# Nanobody substitutions against intercellular adhesion protein R

The target is intercellular adhesion protein R from Enterobacterales, possibly a single domain of it.

Target sequence: MTQSVTENGTRGPAGHNVRDQIVDAAMQHFAHYGYEKTTVSDLARAIGFSKAYIYKFFESKQAIGEVICSTRLAMIMQHVEVAIADAPGASEQLRRLFRTLSVTGTELFFHERKTL

Starting nanobody (both chains numbered sequentially): QVQLQESGGGLVQPGGSLRLSCAASGSIFSPYLVGWYRQAPGKQREPVAISALGGLATYAEPVKGRFTISRDNAQNKVYLQMNSLKPEDTAVYYCWLMYTSSTNESWGQGTQVTVSS

In silico complex, binder last:
Amino acid sequence: MTQSVTENGTRGPAGHNVRDQIVDAAMQHFAHYGYEKTTVSDLARAIGFSKAYIYKFFESKQAIGEVICSTRLAMIMQHVEVAIADAPGASEQLRRLFRTLSVTGTELFFHERKTL
Amino acid sequence: QVQLQESGGGLVQPGGSLRLSCAASGSIFSPYLVGWYRQAPGKQREPVAISALGGLATYAEPVKGRFTISRDNAQNKVYLQMNSLKPEDTAVYYCWLMYTSSTNESWGQGTQVTVSS
Repeated sequence: MTQSVTENGTRGPAGHNVRDQIVDAAMQHFAHYGYEKTTVSDLARAIGFSKAYIYKFFESKQAIGEVICSTRLAMIMQHVEVAIADAPGASEQLRRLFRTLSVTGTELFFHERKTL
Repeated sequence: QVQLQESGGGLVQPGGSLRLSCAASGSIFSPYLVGWYRQAPGKQREPVAISALGGLATYAEPVKGRFTISRDNAQNKVYLQMNSLKPEDTAVYYCWLMYTSSTNESWGQGTQVTVSS
């Protein structure tokens, strides 16, 4: 391992913050370059970590992708919850649900496929 | 650890306006969602508005057209512009952030908004 991020040893208290940094960088790279074309080595270079340090938090690119998907689903569900919170009945709830899913799905999964 | 502090609450007459601010401090990444919730006395906390990092906003129906959420990522601030206030808007307003999947969220301490003649 030529680049060991363990030289800092201080990553413990910020472990969840480092994990969030990795996920955020991966979200941006997957959105810009595509999931299949982005490697863990690409992510490491983009954020200044070693590949080994990223693997301390995630077993694979697929594991990172799973967190990104669950995060986007949670974001979509939060938008739905806001939209339906005071709906007067099931018909209106369904109408708002589908409209919100359409808008958020388009914006959160397909928006900004390239960033320059 | 992220810390959130709301300001801008107060007493206002019906039809008036207030602008709430939320300052985020600590070690923070660009949150995926920011938002405002409110809790009236004796009621459960309910959502008011949320905004995604790219600006997509969703509003609870009672506030649509009257409230506007915005964010200043450079200053780590979130705002809620509240116009045409009604007595039903009286509540403690809480700032809220989400960083990753639903397990990483932060809440502010709340700011009181009272709409009364």

All complexes are computer models, so the structures and binding outcomes are predictions rather than measurements.

## F29W+Y32E+L33A

The set F29W+Y32E+L33A is predicted to fall far short of its parent, the best design so far and here the starting nanobody. In the parent's CDR1, F29 rests on target N17, D20 and Q21, Y32 on target M27, T71 and M75, and L33 on target M75, Q78 and H79. The candidate has no reliable placement. Removing nonpolar bulk beside the methionines may be costly, but the substitutions cannot be separated.

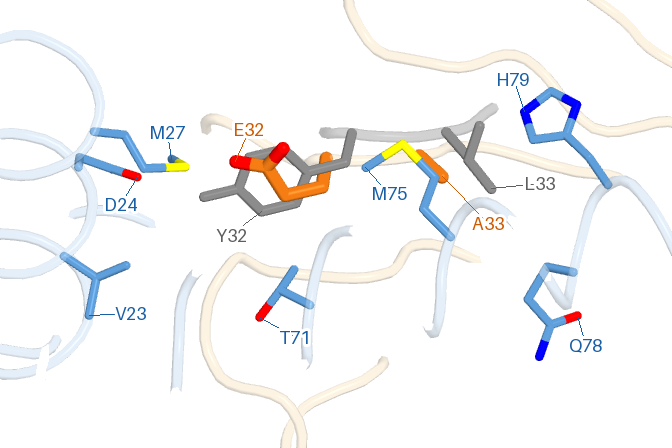
Y32E and L33A near target M27, T71, M75, Q78 and H79, with old side chains gray, new ones orange and target residues blue. Only one of the repeated predictions is pictured each time, with dashes for its possible hydrogen bonds; a bond that most other predictions lack is treated as absent in the text.

## I50L+T100L

The I50L+T100L variant is a much worse predicted binder than the parent. CDR2 residue I50 sits against target Q78, H79 and V82, while CDR3 residue T100 only grazes target D20 and T71. The model finds no dependable pose. Leucine keeps isoleucine's hydrophobicity but moves its branch point, which could spoil a close fit; the extra bulk at 100 is another possibility.

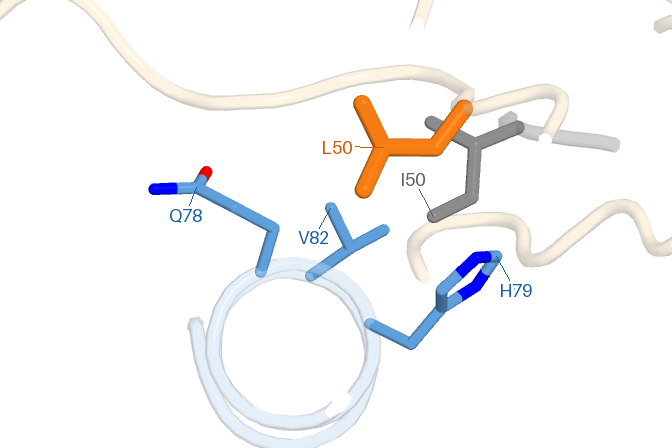
I50L beside target Q78, H79 and V82.

## T58A+T100A

T58A+T100A pushes predicted binding sharply downward. The parent's T58, in CDR2, hydrogen-bonds to target H79 and lies against it, V82 and A83. Alanine lacks the hydroxyl and much of that surface, and the candidate docks without confidence. Since T100 makes only faint contact, T58A is the likelier cause.

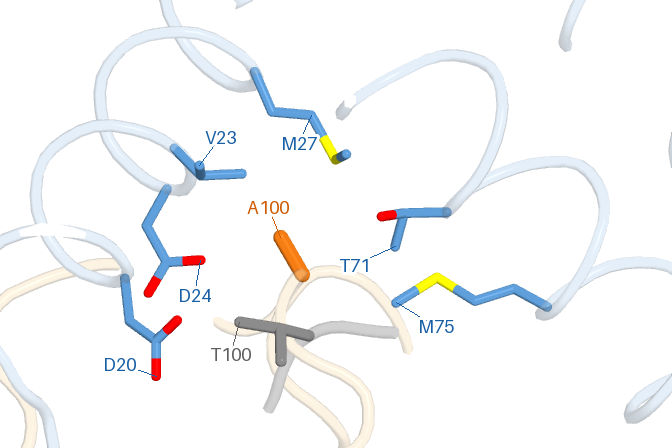
T100A near target D20, V23, M27, T71 and M75.

## I50L+T58Y+W96S

Against the parent, I50L+T58Y+W96S underperforms heavily in the prediction. The set reshapes binder I50, puts a large ring in place of compact T58 and removes the CDR3 tryptophan that meets target Q78. No trustworthy pose emerges, perhaps because all of these residues address the same helical stretch, target Q78 to A83.

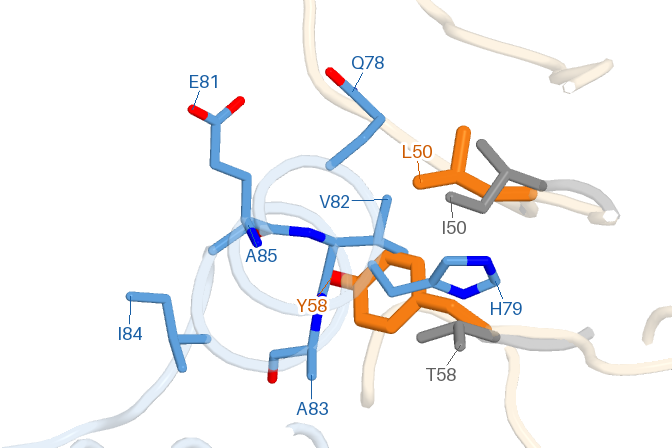
T58Y and I50L near target Q78, H79, V82 and A83, with the variant laid onto the parent's pose.

## L33F+N104F

As modelled, the L33F+N104F variant binds far less well than the parent. Binder L33 fits against target M75, Q78 and H79, whereas N104 in CDR3 just brushes target D20. The candidate's position is unresolved. A rigid ring at 33 may crowd the helix, although N104F could also contribute.

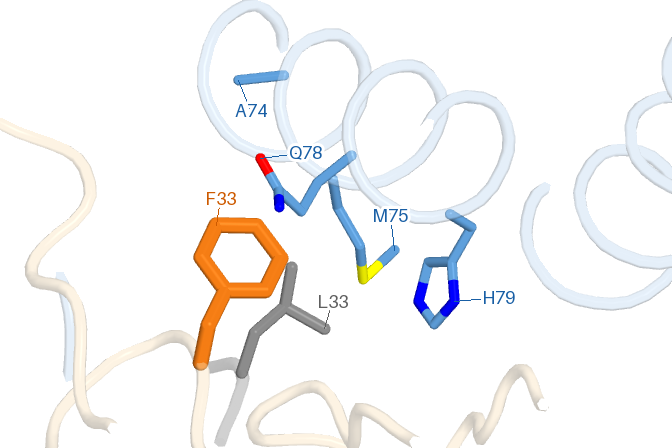
L33F beside target M75, Q78 and H79.

## F29Y+P31N

F29Y+P31N moves predicted binding upward. The pose shifts, and binder position 29 trades target N17 for D24 while keeping D20 and Q21. Binder P31 had no stable contact, but N31 reaches target V23 and M27. Binder S30 gains backbone and side-chain hydrogen bonds to target D24, and Y32 gains one to target D20. In exchange, Y32 leaves target M27 and M75, and L33 leaves target H79.

Replacing proline frees the backbone, and both new side chains can donate hydrogen bonds, so the pair plausibly adapts CDR1 to this acidic patch. The candidate becomes the parent.

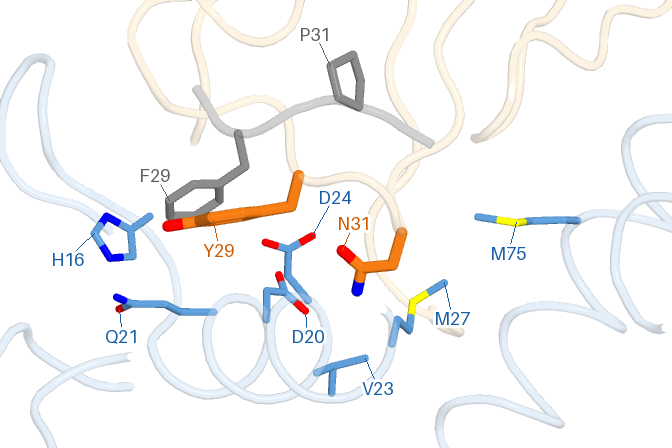
F29Y and P31N near target D20, Q21, V23, D24 and M27.

## M98F+S101T

The CDR3 set M98F+S101T is predicted to outperform the parent. Binder F98 meets target Q78, as M98 does in the parent's pose. Binder S101 only skimmed target V67 and T71, whereas T101 hydrogen-bonds to target D20 and contacts V23 and V67. Threonine offers both a hydroxyl and a methyl group to this mixed surface, though the ring at 98 may also help. Both substitutions are carried forward.

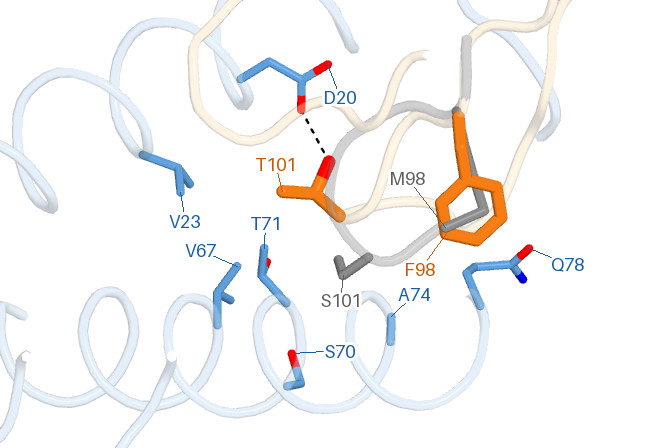
S101T and M98F near target D20, V23, V67 and Q78.

## Y32K+W96S

The Y32K+W96S variant is expected to be a far poorer binder than the parent. It gives up binder Y32, which lies against and hydrogen-bonds to target D20, and W96, which covers target Q78. No credible pose remains. Lysine complements aspartate in charge, but that appears insufficient when both aromatic side chains are gone.

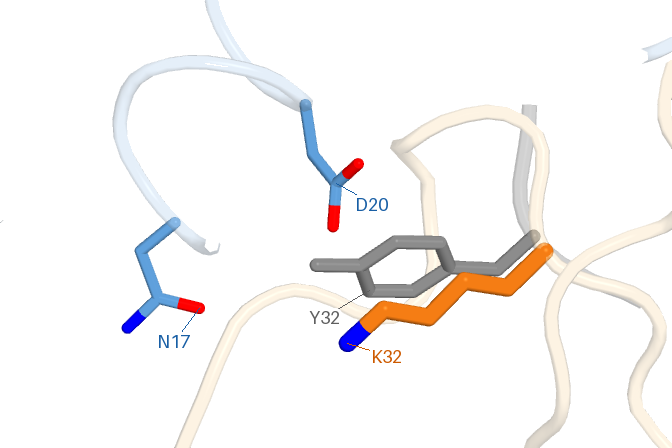
Y32K near target N17 and D20, with the variant laid onto the parent's pose.

## Y32N+S102H+N104Y

Y32N+S102H+N104Y drives predicted binding steeply downward. Binder N32 loses tyrosine's hydrogen bond and only grazes target D20 and M75. In CDR3, H102 turns a faint contact with target H16 into packing and a hydrogen bond, while position 104 stays peripheral. The gain at H16 apparently cannot offset the shortened side chain at 32.

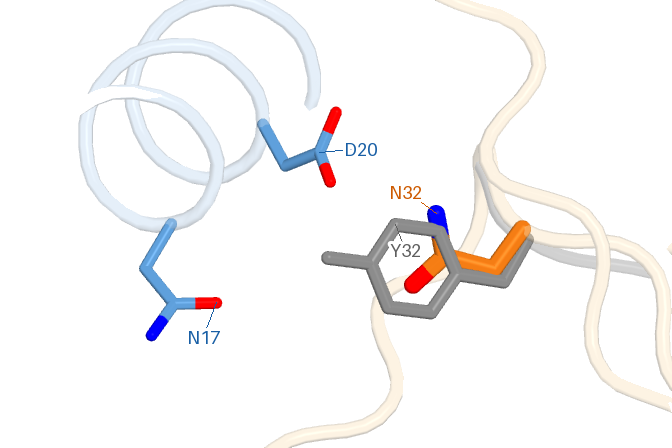
Y32N near target N17 and D20.

## Y29H+N104L

In the prediction, Y29H+N104L underperforms the parent. Binder Y29 lies across target D20, Q21 and D24, but the smaller H29 makes only glancing contact with N17, D20 and Q21. Binder position 104 hardly engages the target in either form, so reduced packing at 29 is the more probable explanation.

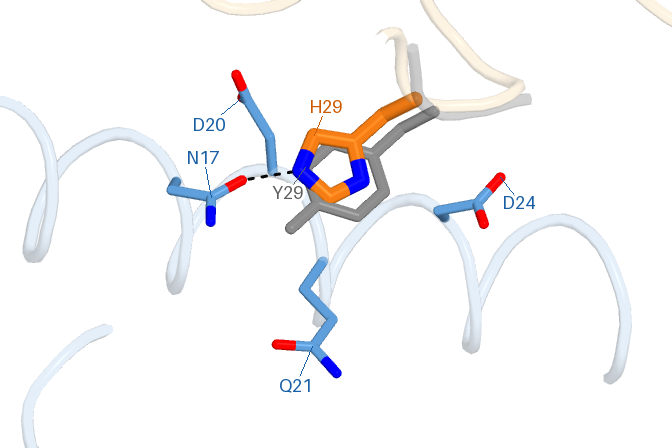
Y29H near target N17, D20, Q21 and D24.

## Y59L+T100A+T101S

The Y59L+T100A+T101S variant is a better predicted binder than the parent. CDR2 position 59 stays at the fringe of target V82. Binder A100 keeps target M75 but releases T71. The restored S101 keeps target V23, gives up D20 and V67, and hydrogen-bonds to T71. Binder N31 and L56 lose contact with target M27 and L108, respectively.

Smaller side chains may let CDR3 settle against T71, though no substitution is isolated. The result also suggests that T100A was not the main liability in T58A+T100A, albeit in a different background. This candidate becomes the parent.

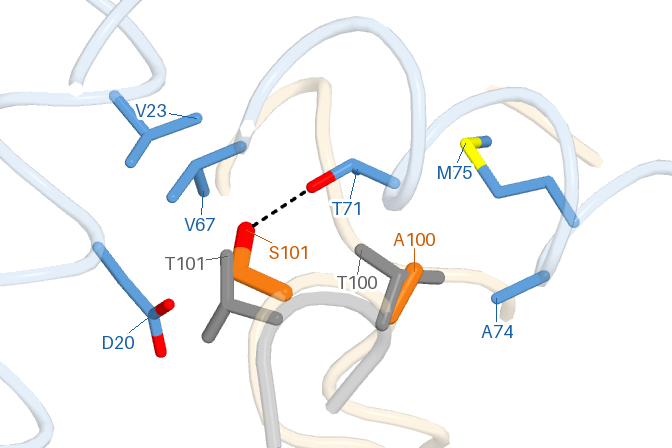
T101S and T100A near target D20, V23, V67, T71 and M75.

## Y32L+L56F

Y32L+L56F lowers predicted binding greatly. Binder L32 cannot reproduce tyrosine's hydrogen bond to target D20 and has no lasting contact. In CDR2, F56 adds target V103 to the H79, T104 and E107 contacts of L56. The pose shifts: binder S101 gains a hydrogen bond to target D20, but Y29 leaves D20 and Q21, and S30 loses its backbone bond to D24. The loosened CDR1 probably outweighs the gains.

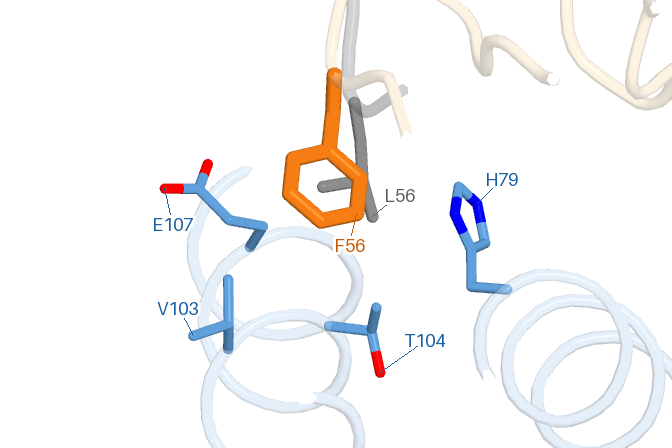
L56F beside target H79, V103, T104 and E107.

## L59V+S101K

The set L59V+S101K is computed to trail the parent by a wide margin. Binder position 59 remains marginal at target V82. K101 abandons serine's contact with target V23 and hydrogen bond to T71, lying instead against R19 and V67. A long, positive side chain seems ill suited to this spot beside an arginine.

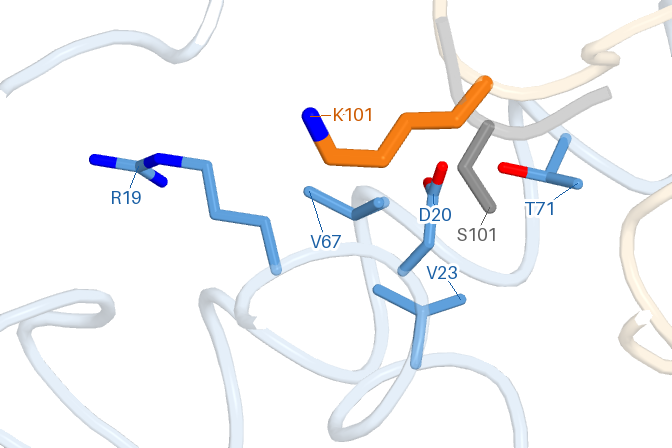
S101K near target R19, V23, V67 and T71.

## Y29L+S106P

The Y29L+S106P variant is predicted to bind much more weakly than the parent. Binder L29 retains target D20 and D24 but loses Q21, and CDR3 position 106 has no regular contact before or after. The pose shifts, with new packing on target M27 and T71 and with binder F98 replacing A100 at target M75. Binder S30 and S101 lose their side-chain hydrogen bonds to target D24 and T71. Either the missing ring or proline's backbone constraint could be responsible.

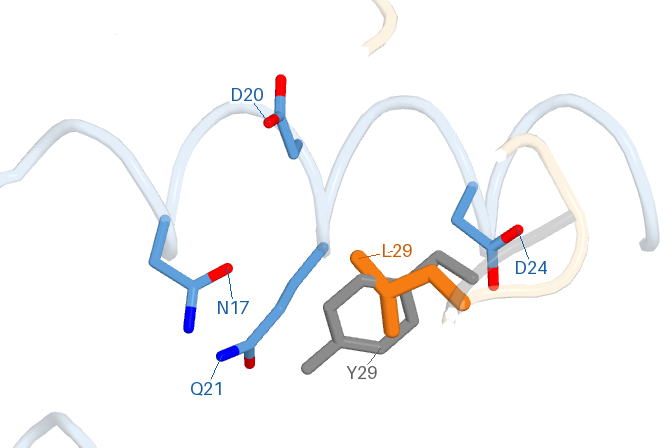
Y29L near target D20, Q21 and D24.

## N31L+A100N+T103L

N31L+A100N+T103L sends predicted binding far downward. In this parent, N31 hydrogen-bonds to target D20 and touches V23. L31 loses that bond but spreads over target D20, V23, D24 and M27, with a backbone bond to D24. Binder N100 adds target T71 to M75, and CDR3 position 103 still only skims target A74.

Binder S30 loses its side-chain bond to target D24, and S101 switches its bond from target T71 to D20. Broader packing seems a poor exchange for the parent's polar arrangement.

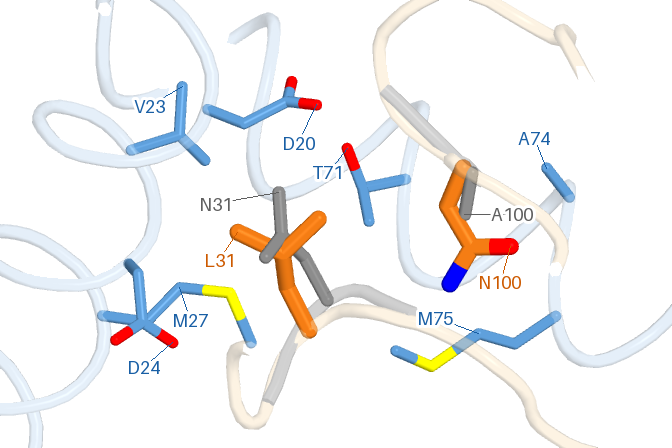
N31L and A100N near target D20, V23, D24, M27, T71 and M75.

## N31Y+T58Y+S102N

By prediction, N31Y+T58Y+S102N greatly underperforms the parent. Binder Y31 moves its hydrogen bond from target D20 to D24 and reaches M27 and M75. Y58 keeps target V82 and A83 but loses H79, and N102 drops serine's slight contact with target H16. In the shifted pose, binder L33 gains target H79, while Y32, I50 and framework P47 lose packing on target D20, Q78 and A85, respectively. The bulky rings may displace the nanobody.

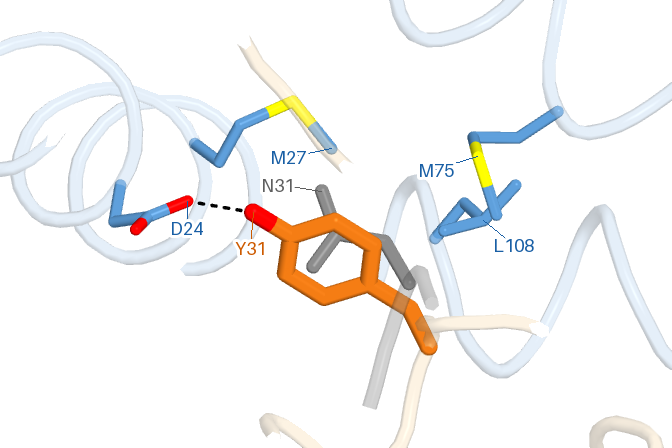
N31Y near target D24, M27 and M75, with the parent laid onto the new pose.

## L56Y+S101N

The L56Y+S101N variant is a worse binder than the parent in the model. Like phenylalanine, tyrosine at binder position 56 adds target V103 to the existing contacts. Binder N101 hydrogen-bonds to target D20 and touches T71, but loses V23 and the bond to T71. Binder N31 gains a bond to the target D20 backbone, and A100 gains packing on T71. With gains as well as losses, the contacts do not clearly explain the decline.

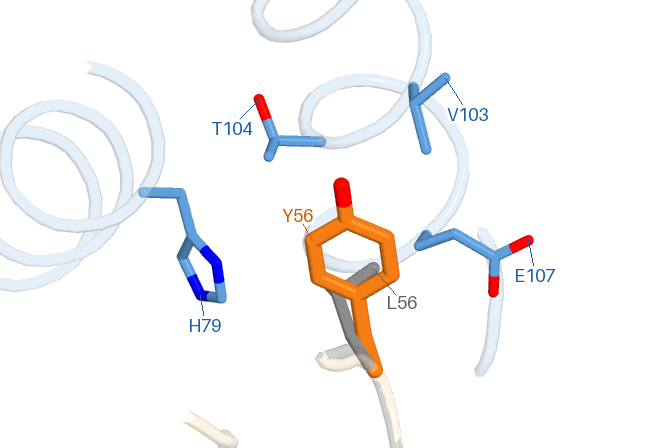
L56Y beside target H79, V103, T104 and E107.

## L59Y+A100N

L59Y+A100N shifts predicted binding strongly downward. The restored binder Y59 remains at the edge of target V82. N100 moves from alanine's partner, target M75, to T71, and binder S101 loses its hydrogen bond to T71, while N31 regains target M27. That bond disappears in both A100N candidates, suggesting that asparagine crowds its neighbour, although an indirect effect of position 59 remains possible.

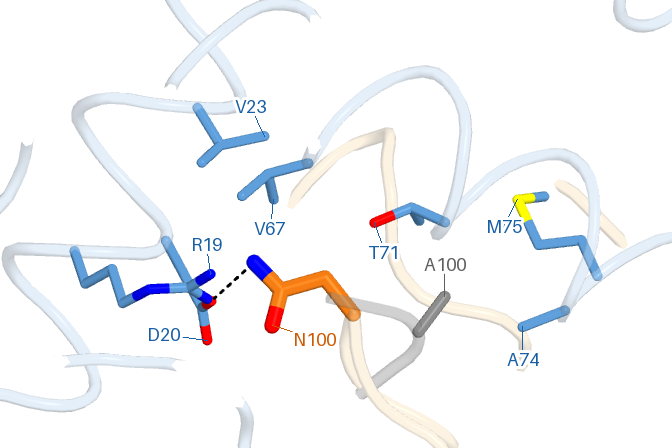
A100N near target T71, A74 and M75.

## Y29D+N104K

The set Y29D+N104K is predicted to fall behind the parent. Binder D29 loses tyrosine's contacts with target D20 and Q21 and places a negative charge against D24, while K104 has no consistent partner. Binder Y99 gains target D20, but Y32 disengages from it, and S101 loses its bond to target T71. Charge repulsion and lost packing at 29 are plausible causes.

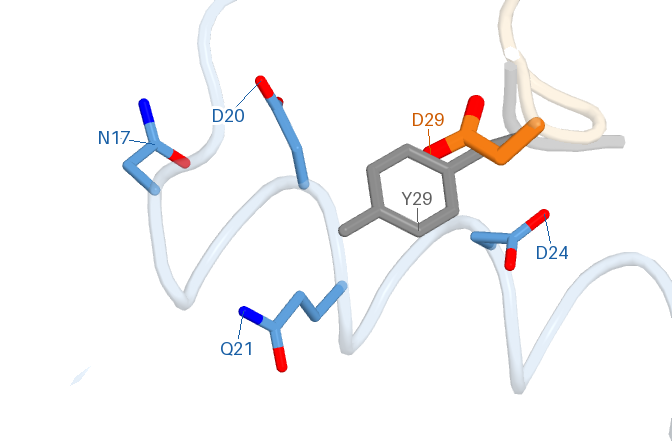
Y29D near target D20, Q21 and D24.

## Final design and target preferences

The best design overall is the Y59L+T100A+T101S candidate. It differs from the start by F29Y+P31N+Y59L+M98F+T100A, with position 101 back at serine. Its predicted binding is far better than the starting nanobody's, and its interface is modelled with confidence.

Final sequence: QVQLQESGGGLVQPGGSLRLSCAASGSIYSNYLVGWYRQAPGKQREPVAISALGGLATLAEPVKGRFTISRDNAQNKVYLQMNSLKPEDTAVYYCWLFYASSTNESWGQGTQVTVSS

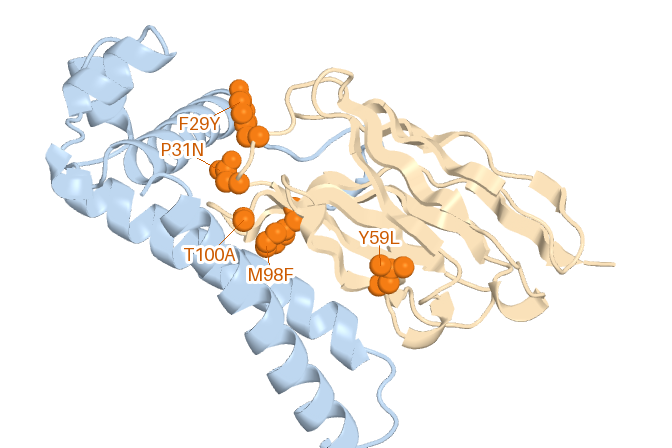
The final complex, with the target pale blue, the binder pale orange and side chains that differ from the start as orange spheres.

Because every candidate combines substitutions, preferences at single positions are inferences. At target D20 and D24, the predictions favor a CDR1 combining aromatic packing with neutral hydrogen-bond donors: binder Y29, S30, N31 and Y32.

Along the target helix from M75 to A85, they favor closely fitting, largely nonpolar side chains: binder L33, P47, I50, L56, W96 and F98, with T58 supplying a hydroxyl to target H79. Framework E61 adds a salt bridge to target R99, though binder K64 remains near that like charge. In CDR3, small residues are preferred, with A100 against target M75 and S101 hydrogen-bonded to target T71.

The predictions discourage replacing either CDR1 tyrosine, placing negative charge beside target D24, putting lysine at binder position 101 or asparagine at 100, and introducing bulky side chains at 31, 56 or 58. They favor keeping the hydrogen bonds to target D20, D24, T71 and H79 over simply adding contact surface.